Point mutations in a minibinder against bacterial acyl carrier protein

The target was a bacterial acyl carrier protein: MKQELKKHMEERFMFEFDSDITEDTDLFKAGILDSFGYISLMTHIEEEYGVPLGDEILGNVAVSLSGIVAFVDAARLRAAGSR

The starting minibinder was: SPRIKAQILDFFKKLPKTPYSESAQVIKDFMKLVTDEEVLDILSHYLGEVEAARTDQQTYEAADGLIDALFSYIARN

Modelled complex:
């Protein structure tokens, strides 16, 4: 999941993770993502990983690779626990 | 209001899947569902920019501005 998402983000937003743009970098504040890019990414995550997006897409999701991975993992644990 | 937020969320999920040629129609269809005057004003403004757009990049920029304006609306309400 993490490596797949990393590759997707690099290709879609035309950058490479490196010493300056790390897995913890807020991509929105760094100017790498715009509002449309953010919505597109979150929609992709819902479809690819089966994670229902709610109010989180409207704000408060950390927009870094590590933050998104943690968000997806937490959402998957909630879904598994509520079966 | 929770209703308008849910409507905006649905719109946000639909817009990235919309071909640029259909962006204006998707905005018009959303305007038919909305009763909030401020949201309607935002949609009307950016509909005008999408309709005036001559390139896919101009359509993207108008859609990005619309999304940003709707996020700002949500932050205020």
């Amino acid at each position: 999941m993490k490596q797949e998402l990393k590759k997707h983000m690099e290709e879609r937003f035309m950058f490479e993770f490196d010493s300056d743009i790390t897995e913890d970098t807020d991509l929105f504040k760094a100017g790498i993502l715009d509002s449309f890019g953010y919505i597109s990414l979150m929609t992709h995550i819902e479809e690819e990983y089966g994670v229902p997006l709610g109010d989180e897409i409207l704000g408060n999701v950390a927009v870094s690779l590590s933050g998104i991975v943690a968000f997806v993992d937490a959402a998957r644990l909630r879904a598994a626990g509520s079966r | 209001s929770p209703r308008i937020k849910a409507q905006i969320l649905d719109f946000f999920k639909k817009l990235p899947k919309t071909p640029y040629s259909e962006s204006a129609q998707v905005i018009k269809d959303f305007m038919k569902l909305v009763t909030d005057e401020e949201v309607l004003d935002i949609l009307s403004h950016y509909l005008g920019e999408v309709e005036a757009a001559r390139t896919d990049q101009q359509t993207y920029e108008a859609a990005d501005g619309l999304i940003d304006a709707l996020f700002s609306y949500i932050a205020r309400n």

All structures and outcomes here were computed rather than measured, so any effect on binding is a prediction.

D68E ranked about the same as the starting design. Asp68, on binder helix 4, had made a hydrogen bond to the target's Ser35, whereas the longer glutamate only grazed that serine. The bond apparently contributed little, and the starting design remained the current lead.

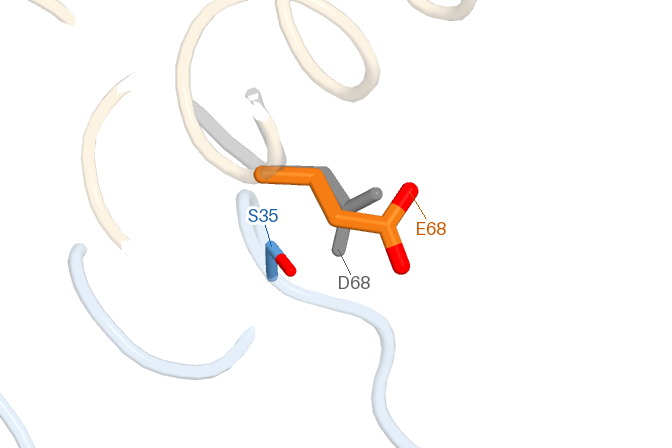
D68E beside target Ser35, with the old side chain in gray, the new one in orange and the target in blue. Dashes in these pictures mark polar contacts in a single prediction; the description keeps to bonds found in a majority of the models.

I67N ranked far worse. Ile67 on binder helix 4 had rested against the target's Ser35, Phe36 and Ile39. The asparagine variant gave no reliable model of the complex, so its contacts could not be compared, but a polar amide was probably a poor match for this largely hydrophobic patch.

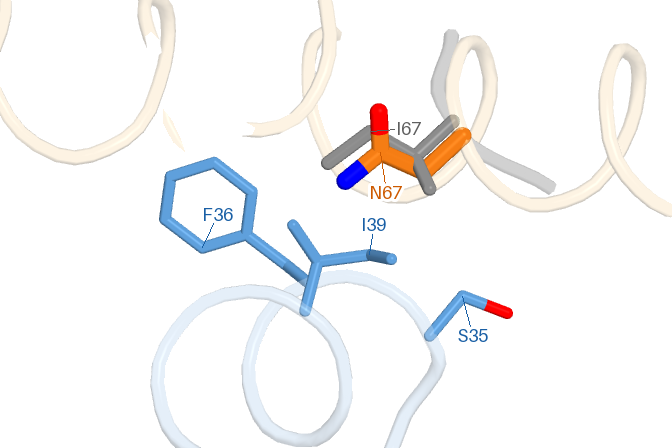
I67N with target residues Ser35, Phe36 and Ile39.

Pairing L9I with D64S left the ranking essentially unchanged. On binder helix 1, Ile9 kept leucine's contacts with target Gly54 and Ile57 and added Leu58, which binder Lys5 also reached. On helix 4, Ser64 removed a negative charge close to target Asp34 but gave up hydrogen bonds to the backbone of Ser35 and Phe36. Gains and losses may have cancelled, and neither mutation was kept.

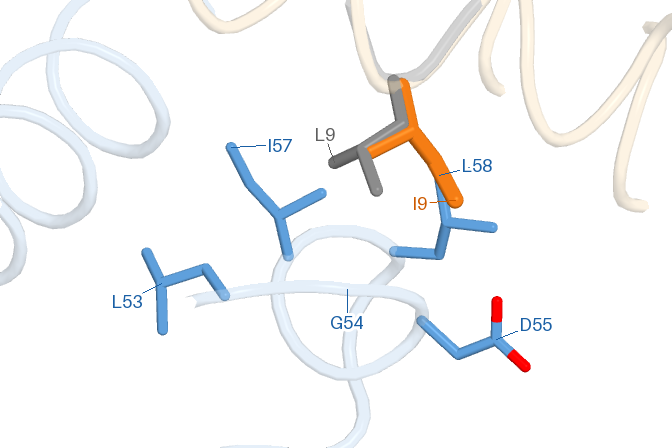
L9I among target residues Leu53, Gly54, Asp55, Ile57 and Leu58.

The variant with K13R and P16V ranked better and became the current lead. On binder helix 1, Arg13 preserved the salt bridge to target Glu46, though lysine's contacts with target Leu53 disappeared. Val16 covered the same target residues as proline had: Phe36, Ile39 and Ser40. Binder Lys5 and Leu9 also came against target Asp55. Replacing proline restored a backbone NH and may have steadied the helix, but the two mutations' contributions could not be separated.

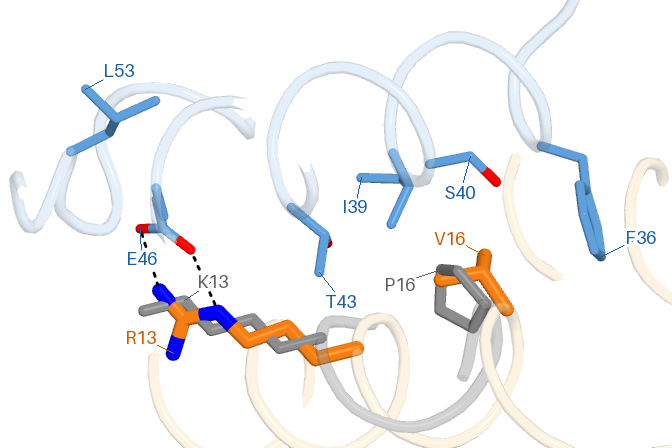
P16V and K13R facing target Phe36, Ile39, Ser40, Glu46 and Leu53.

Y60Q ranked worse than this new lead. Tyr60 on binder helix 4 had lain against target Asp34 and Phe36 and hydrogen-bonded to the aspartate. Glutamine retained only the Phe36 contact. Tyrosine likely suited the site because it offered both a ring for the aromatic neighbor and a hydroxyl for the acidic one.

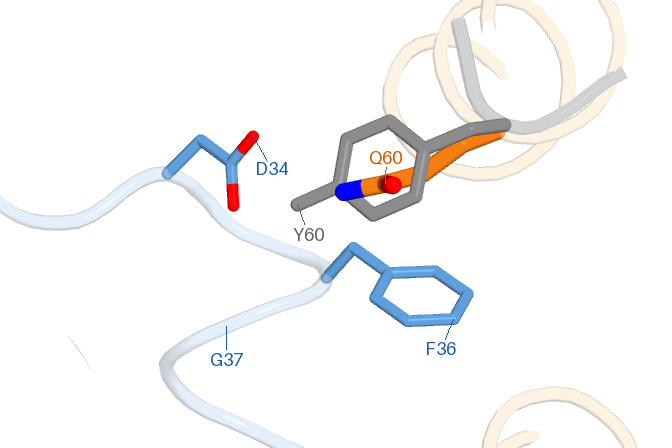
Y60Q near target Asp34, Phe36 and Gly37.

With V16Y, the design ranked far worse. The binder's new tyrosine still met target Phe36 and Ser40, but it traded Ile39 for Thr43. The ring was probably too large for the space valine had filled, and it lost a hydrophobic partner in the exchange.

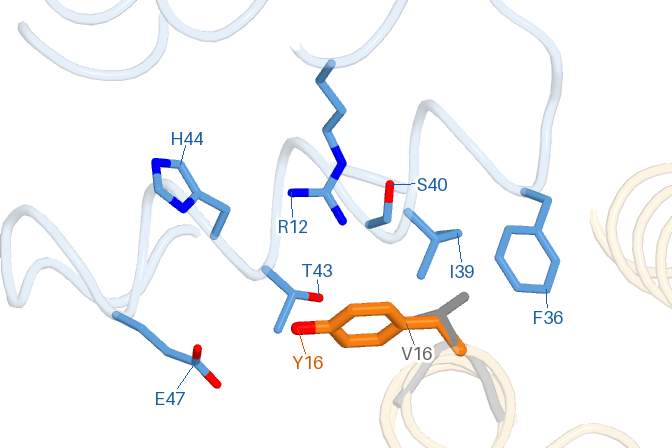
V16Y with nearby target residues including Phe36, Ile39, Ser40 and Thr43.

L15R together with V16S also ranked far worse. Binder Leu15 had only brushed target Phe36, while Arg15 lay across Phe36 and Ile39. Ser16 stayed on target Ile39 and Ser40 but left Phe36, and binder Tyr60 lost its hold on target Asp34. Covering hydrophobic surface with charged and polar side chains was a plausible cost, although either mutation could have dominated.

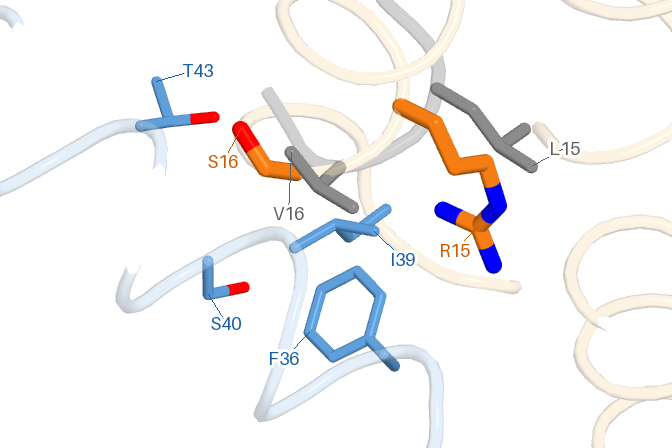
V16S and L15R against target Phe36, Ile39, Ser40 and Thr43.

Combining R13E and V16A gave a worse ranking. Binder Glu13 put a negative charge beside target Glu46, where arginine had formed a salt bridge. Ala16 was short enough that it only skimmed the target's Phe36, Ile39, Ser40 and Thr43. Charge repulsion and looser packing may both have contributed.

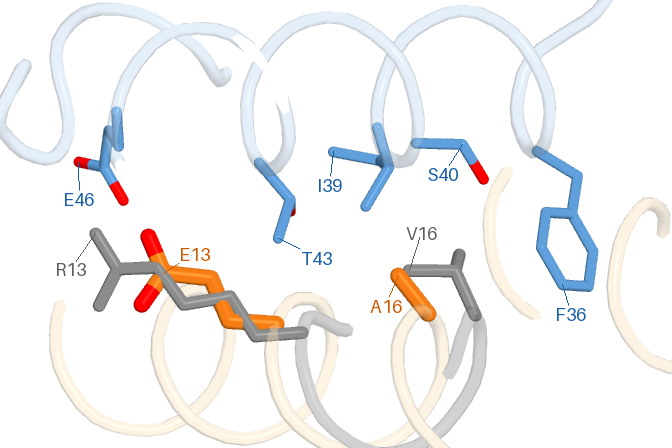
V16A and R13E with target Phe36, Ile39, Ser40, Thr43 and Glu46.

F12H plus I67S ranked far worse than the current lead. Phe12 on binder helix 1 had spanned target Ile39 and Leu58, but histidine reached only Ile39. Binder Ser67 touched target Ser35 and Phe36, as isoleucine did in the lead, though with much less nonpolar surface. Both mutations made the middle of the interface more polar, which probably accounted for the drop.

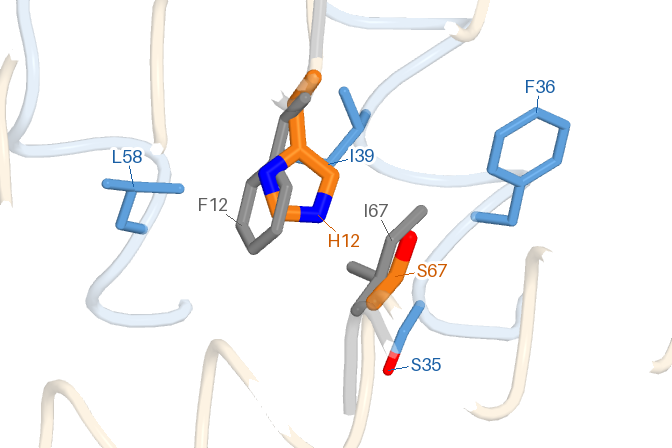
I67S and F12H beside target Ser35, Phe36, Ile39 and Leu58.

A variant carrying V16L and A63I ranked worse. Binder Leu16 held on to target Phe36 and Ile39 but lost Ser40, while Ile63 on helix 4 met target Phe36 just as alanine had. Both side chains grew around the same aromatic ring, so crowding was a possible cause, despite the added hydrophobic surface.

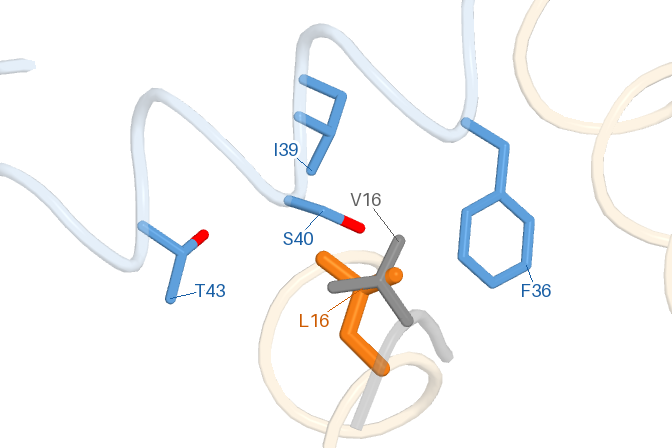
V16L next to target Phe36, Ile39, Ser40 and Thr43.

L9A ranked better and was carried into the current lead. The smaller binder residue gave up target Ile57 while staying against Asp55 and Leu58. Meanwhile, binder Ile8 reached target Leu58, and binder Arg13 gained a hydrogen bond to the backbone of target Gly54. Trimming the side chain may have let helix 1 settle more comfortably against this stretch, so that its neighbors could engage.

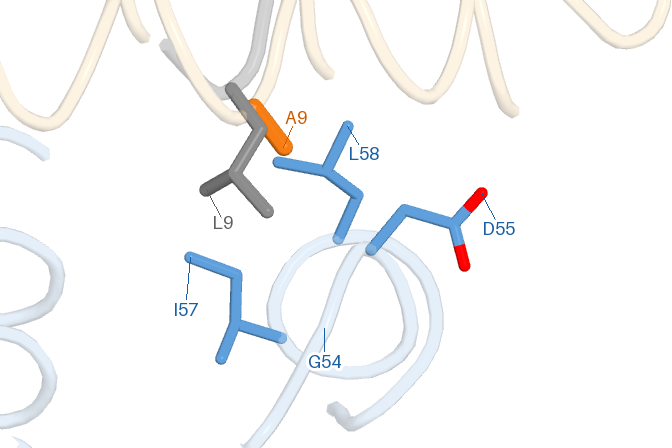
L9A facing target Gly54, Asp55, Ile57 and Leu58.

R13K with Y20P ranked worse. Binder Lys13 maintained the salt bridge to target Glu46 but not the bond to the Gly54 backbone. Position 20, on binder helix 2, had no consistent contact with the target as either residue, although proline could have disturbed that helix. Binder Tyr60 also lost its hydrogen bond to target Asp34, and the result could not be assigned to lysine alone.

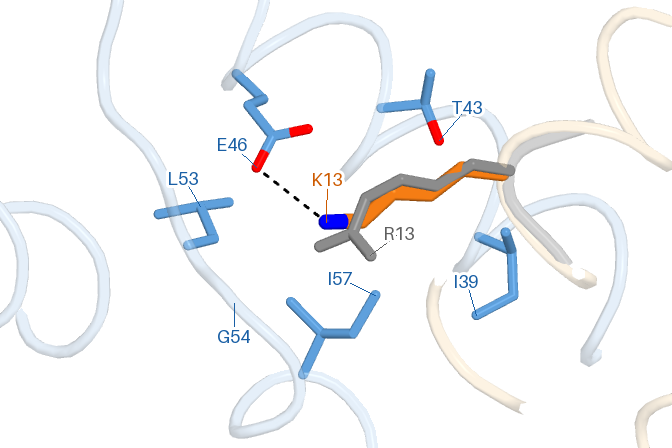
R13K with surrounding target residues including Thr43, Glu46 and Gly54.

D64N made no appreciable difference to the ranking. Binder Asn64 kept aspartate's contacts with target Asp34 and Phe36, along with its hydrogen bonds to the backbone of Ser35 and Phe36. It also removed the like-charge pairing with Asp34, which suggested that this repulsion had cost little overall. The lead kept Asp64.

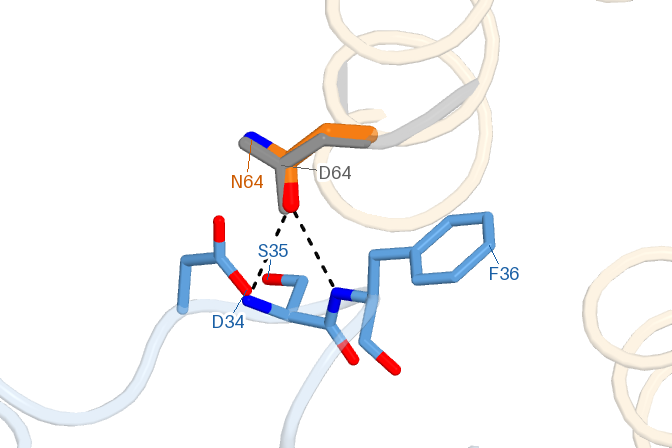
D64N beside target Asp34, Ser35 and Phe36.

F12M and E61R together ranked better, and both joined the current lead. Binder Met12 bridged target Ile39 and Leu58 as phenylalanine had, and binder Arg13 now rested against its salt-bridge partner, target Glu46. Position 61 on helix 4 made no lasting target contact before or after. Flexible methionine may have fitted more easily, or arginine may have complemented the acidic target from a distance, but the contacts did not settle the question.

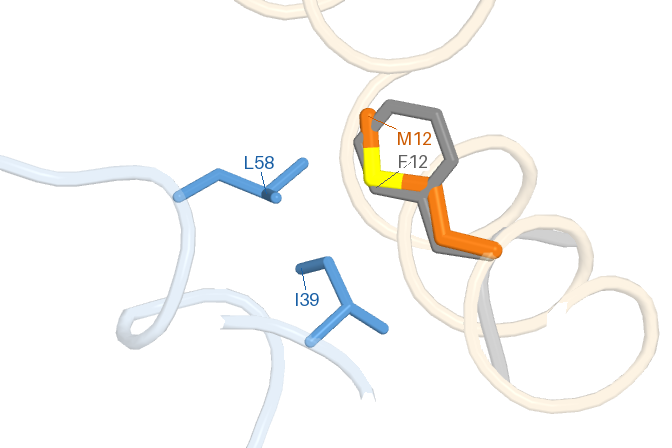
F12M with target Ile39 and Leu58.

R61V combined with F71W ranked about level with the lead and was not kept. Binder position 61 still had no regular partner on the target. Phe71 on helix 4 had touched target Ser35, Tyr38, Ile39 and Leu58. Tryptophan kept Tyr38 and Leu58, exchanged the others for Phe28, and hydrogen-bonded to the Leu58 backbone. Binder Lys5 gained a salt bridge to target Glu56, but Lys5, Ile8 and Ala9 all came off target Leu58, perhaps offsetting the gains.

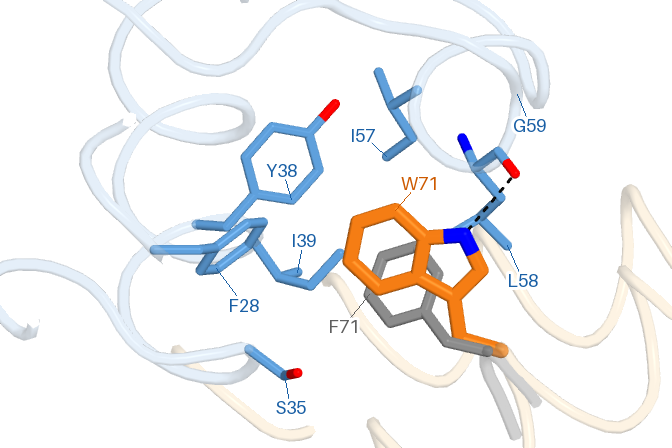
F71W among target residues including Phe28, Tyr38, Ile39 and Leu58.

When F71W was paired with A6R, the ranking again hardly moved. Binder position 6, on helix 1, made only glancing contact with target Asp55 as either residue. Trp71 repeated its contacts with target Phe28, Tyr38 and Leu58, and the same helix 1 residues lost Leu58. The larger ring seemed to redistribute contacts without a net benefit, and the lead stayed as it was.

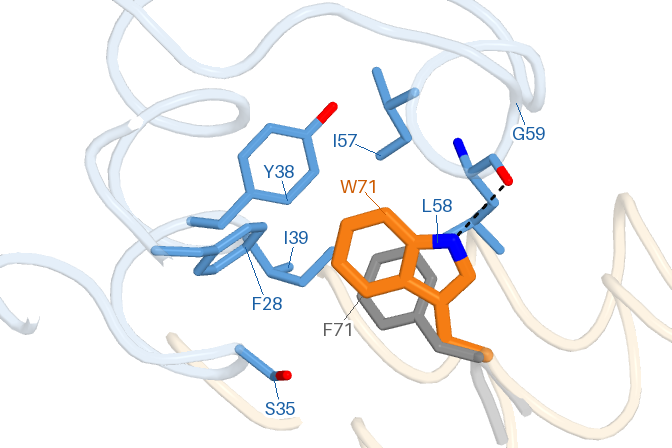
F71W with target neighbors including Phe28, Ser35, Tyr38 and Leu58.

The P2K and I74L variant ranked worse. Lys2, near the start of binder helix 1, grazed target Asp55 just as proline had, and Leu74 on helix 4 met target Leu58 just as isoleucine had. These unchanged contacts did not explain the decline.

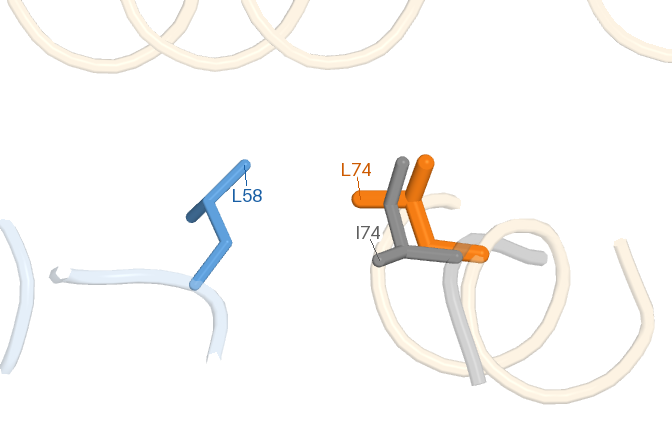
I74L next to target Leu58.

Introducing M12W and R13H produced a far worse ranking. Binder Trp12 still spanned target Ile39 and Leu58, but His13 lost both the Glu46 salt bridge and the Gly54 backbone bond, hydrogen-bonding to target Thr43 instead. Binder Ile8 also left target Leu58, and Ala9 left target Asp55. Losing arginine's charge and reach was a likely cause, and tryptophan's bulk may have added to it.

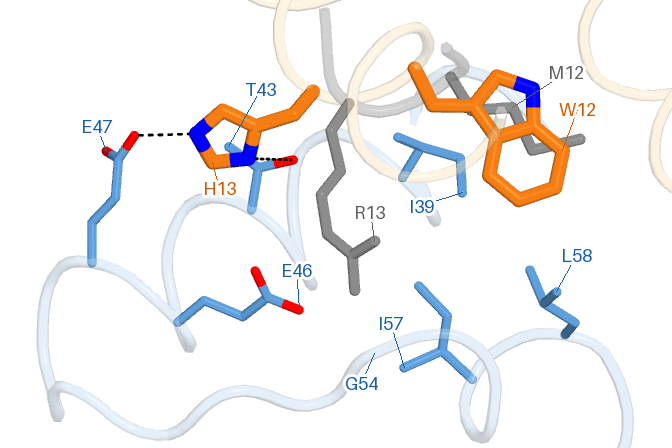
R13H and M12W with target residues including Ile39, Thr43, Glu46, Gly54 and Leu58.

R13S on its own ranked far worse. The binder's serine formed a hydrogen bond to target Thr43 but reached neither Glu46 nor Gly54. With no accompanying mutation, this was the clearest sign that position 13 needed a long, positively charged side chain, and that a bond to Thr43 was a poor substitute.

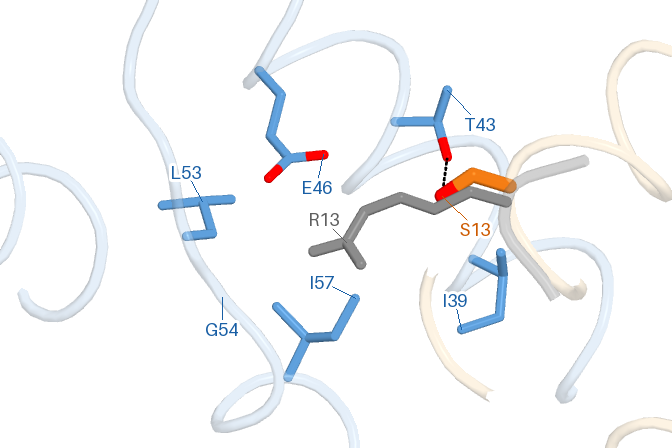
R13S near target residues including Thr43, Glu46 and Gly54.

The best design overall carried L9A, F12M, K13R, P16V and E61R. It ranked far better than the starting design, and its interface was predicted with confidence.

Its sequence was: SPRIKAQIADFMRKLVKTPYSESAQVIKDFMKLVTDEEVLDILSHYLGEVEAARTDQQTYRAADGLIDALFSYIARN

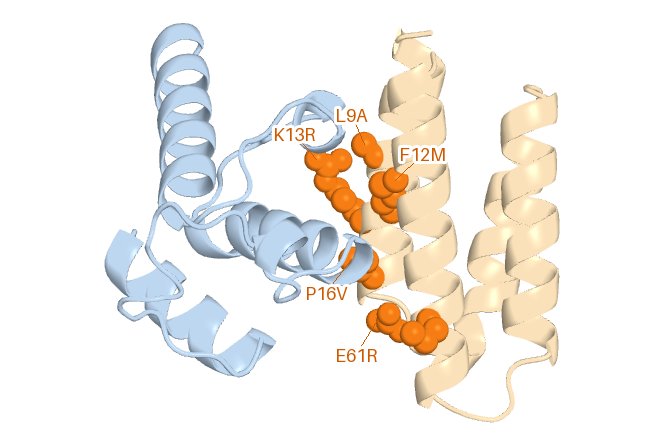
The whole final complex, with the target in pale blue, the binder in pale orange and side chains that differ from the start as orange spheres.

The predictions favored a binder that covered the target's Phe36, Ile39 and Leu58 with well-sized hydrophobic side chains from helices 1 and 4. In the best design these included Met12, Val16, Ala63, Ile67, Phe71 and Ile74. Fit appeared to matter more than bulk: alanine outranked leucine at binder position 9, tryptophan brought no evident advantage at 71, and every variant that replaced Val16 ranked worse, although only the tyrosine was tried alone.

Around that hydrophobic center, the models favored arginine at binder position 13, reaching target Glu46 and the Gly54 backbone, and tyrosine at 60, engaging target Asp34 and Phe36. Binder Lys17 formed a salt bridge with target Glu47 but was never varied, while Asp64 and Asp68 tolerated conservative replacements. The changes to avoid, by these predictions, were polar residues in the center, most clearly at binder position 67, a large ring at 16, the loss of tyrosine at 60, and a short or acidic side chain at 13.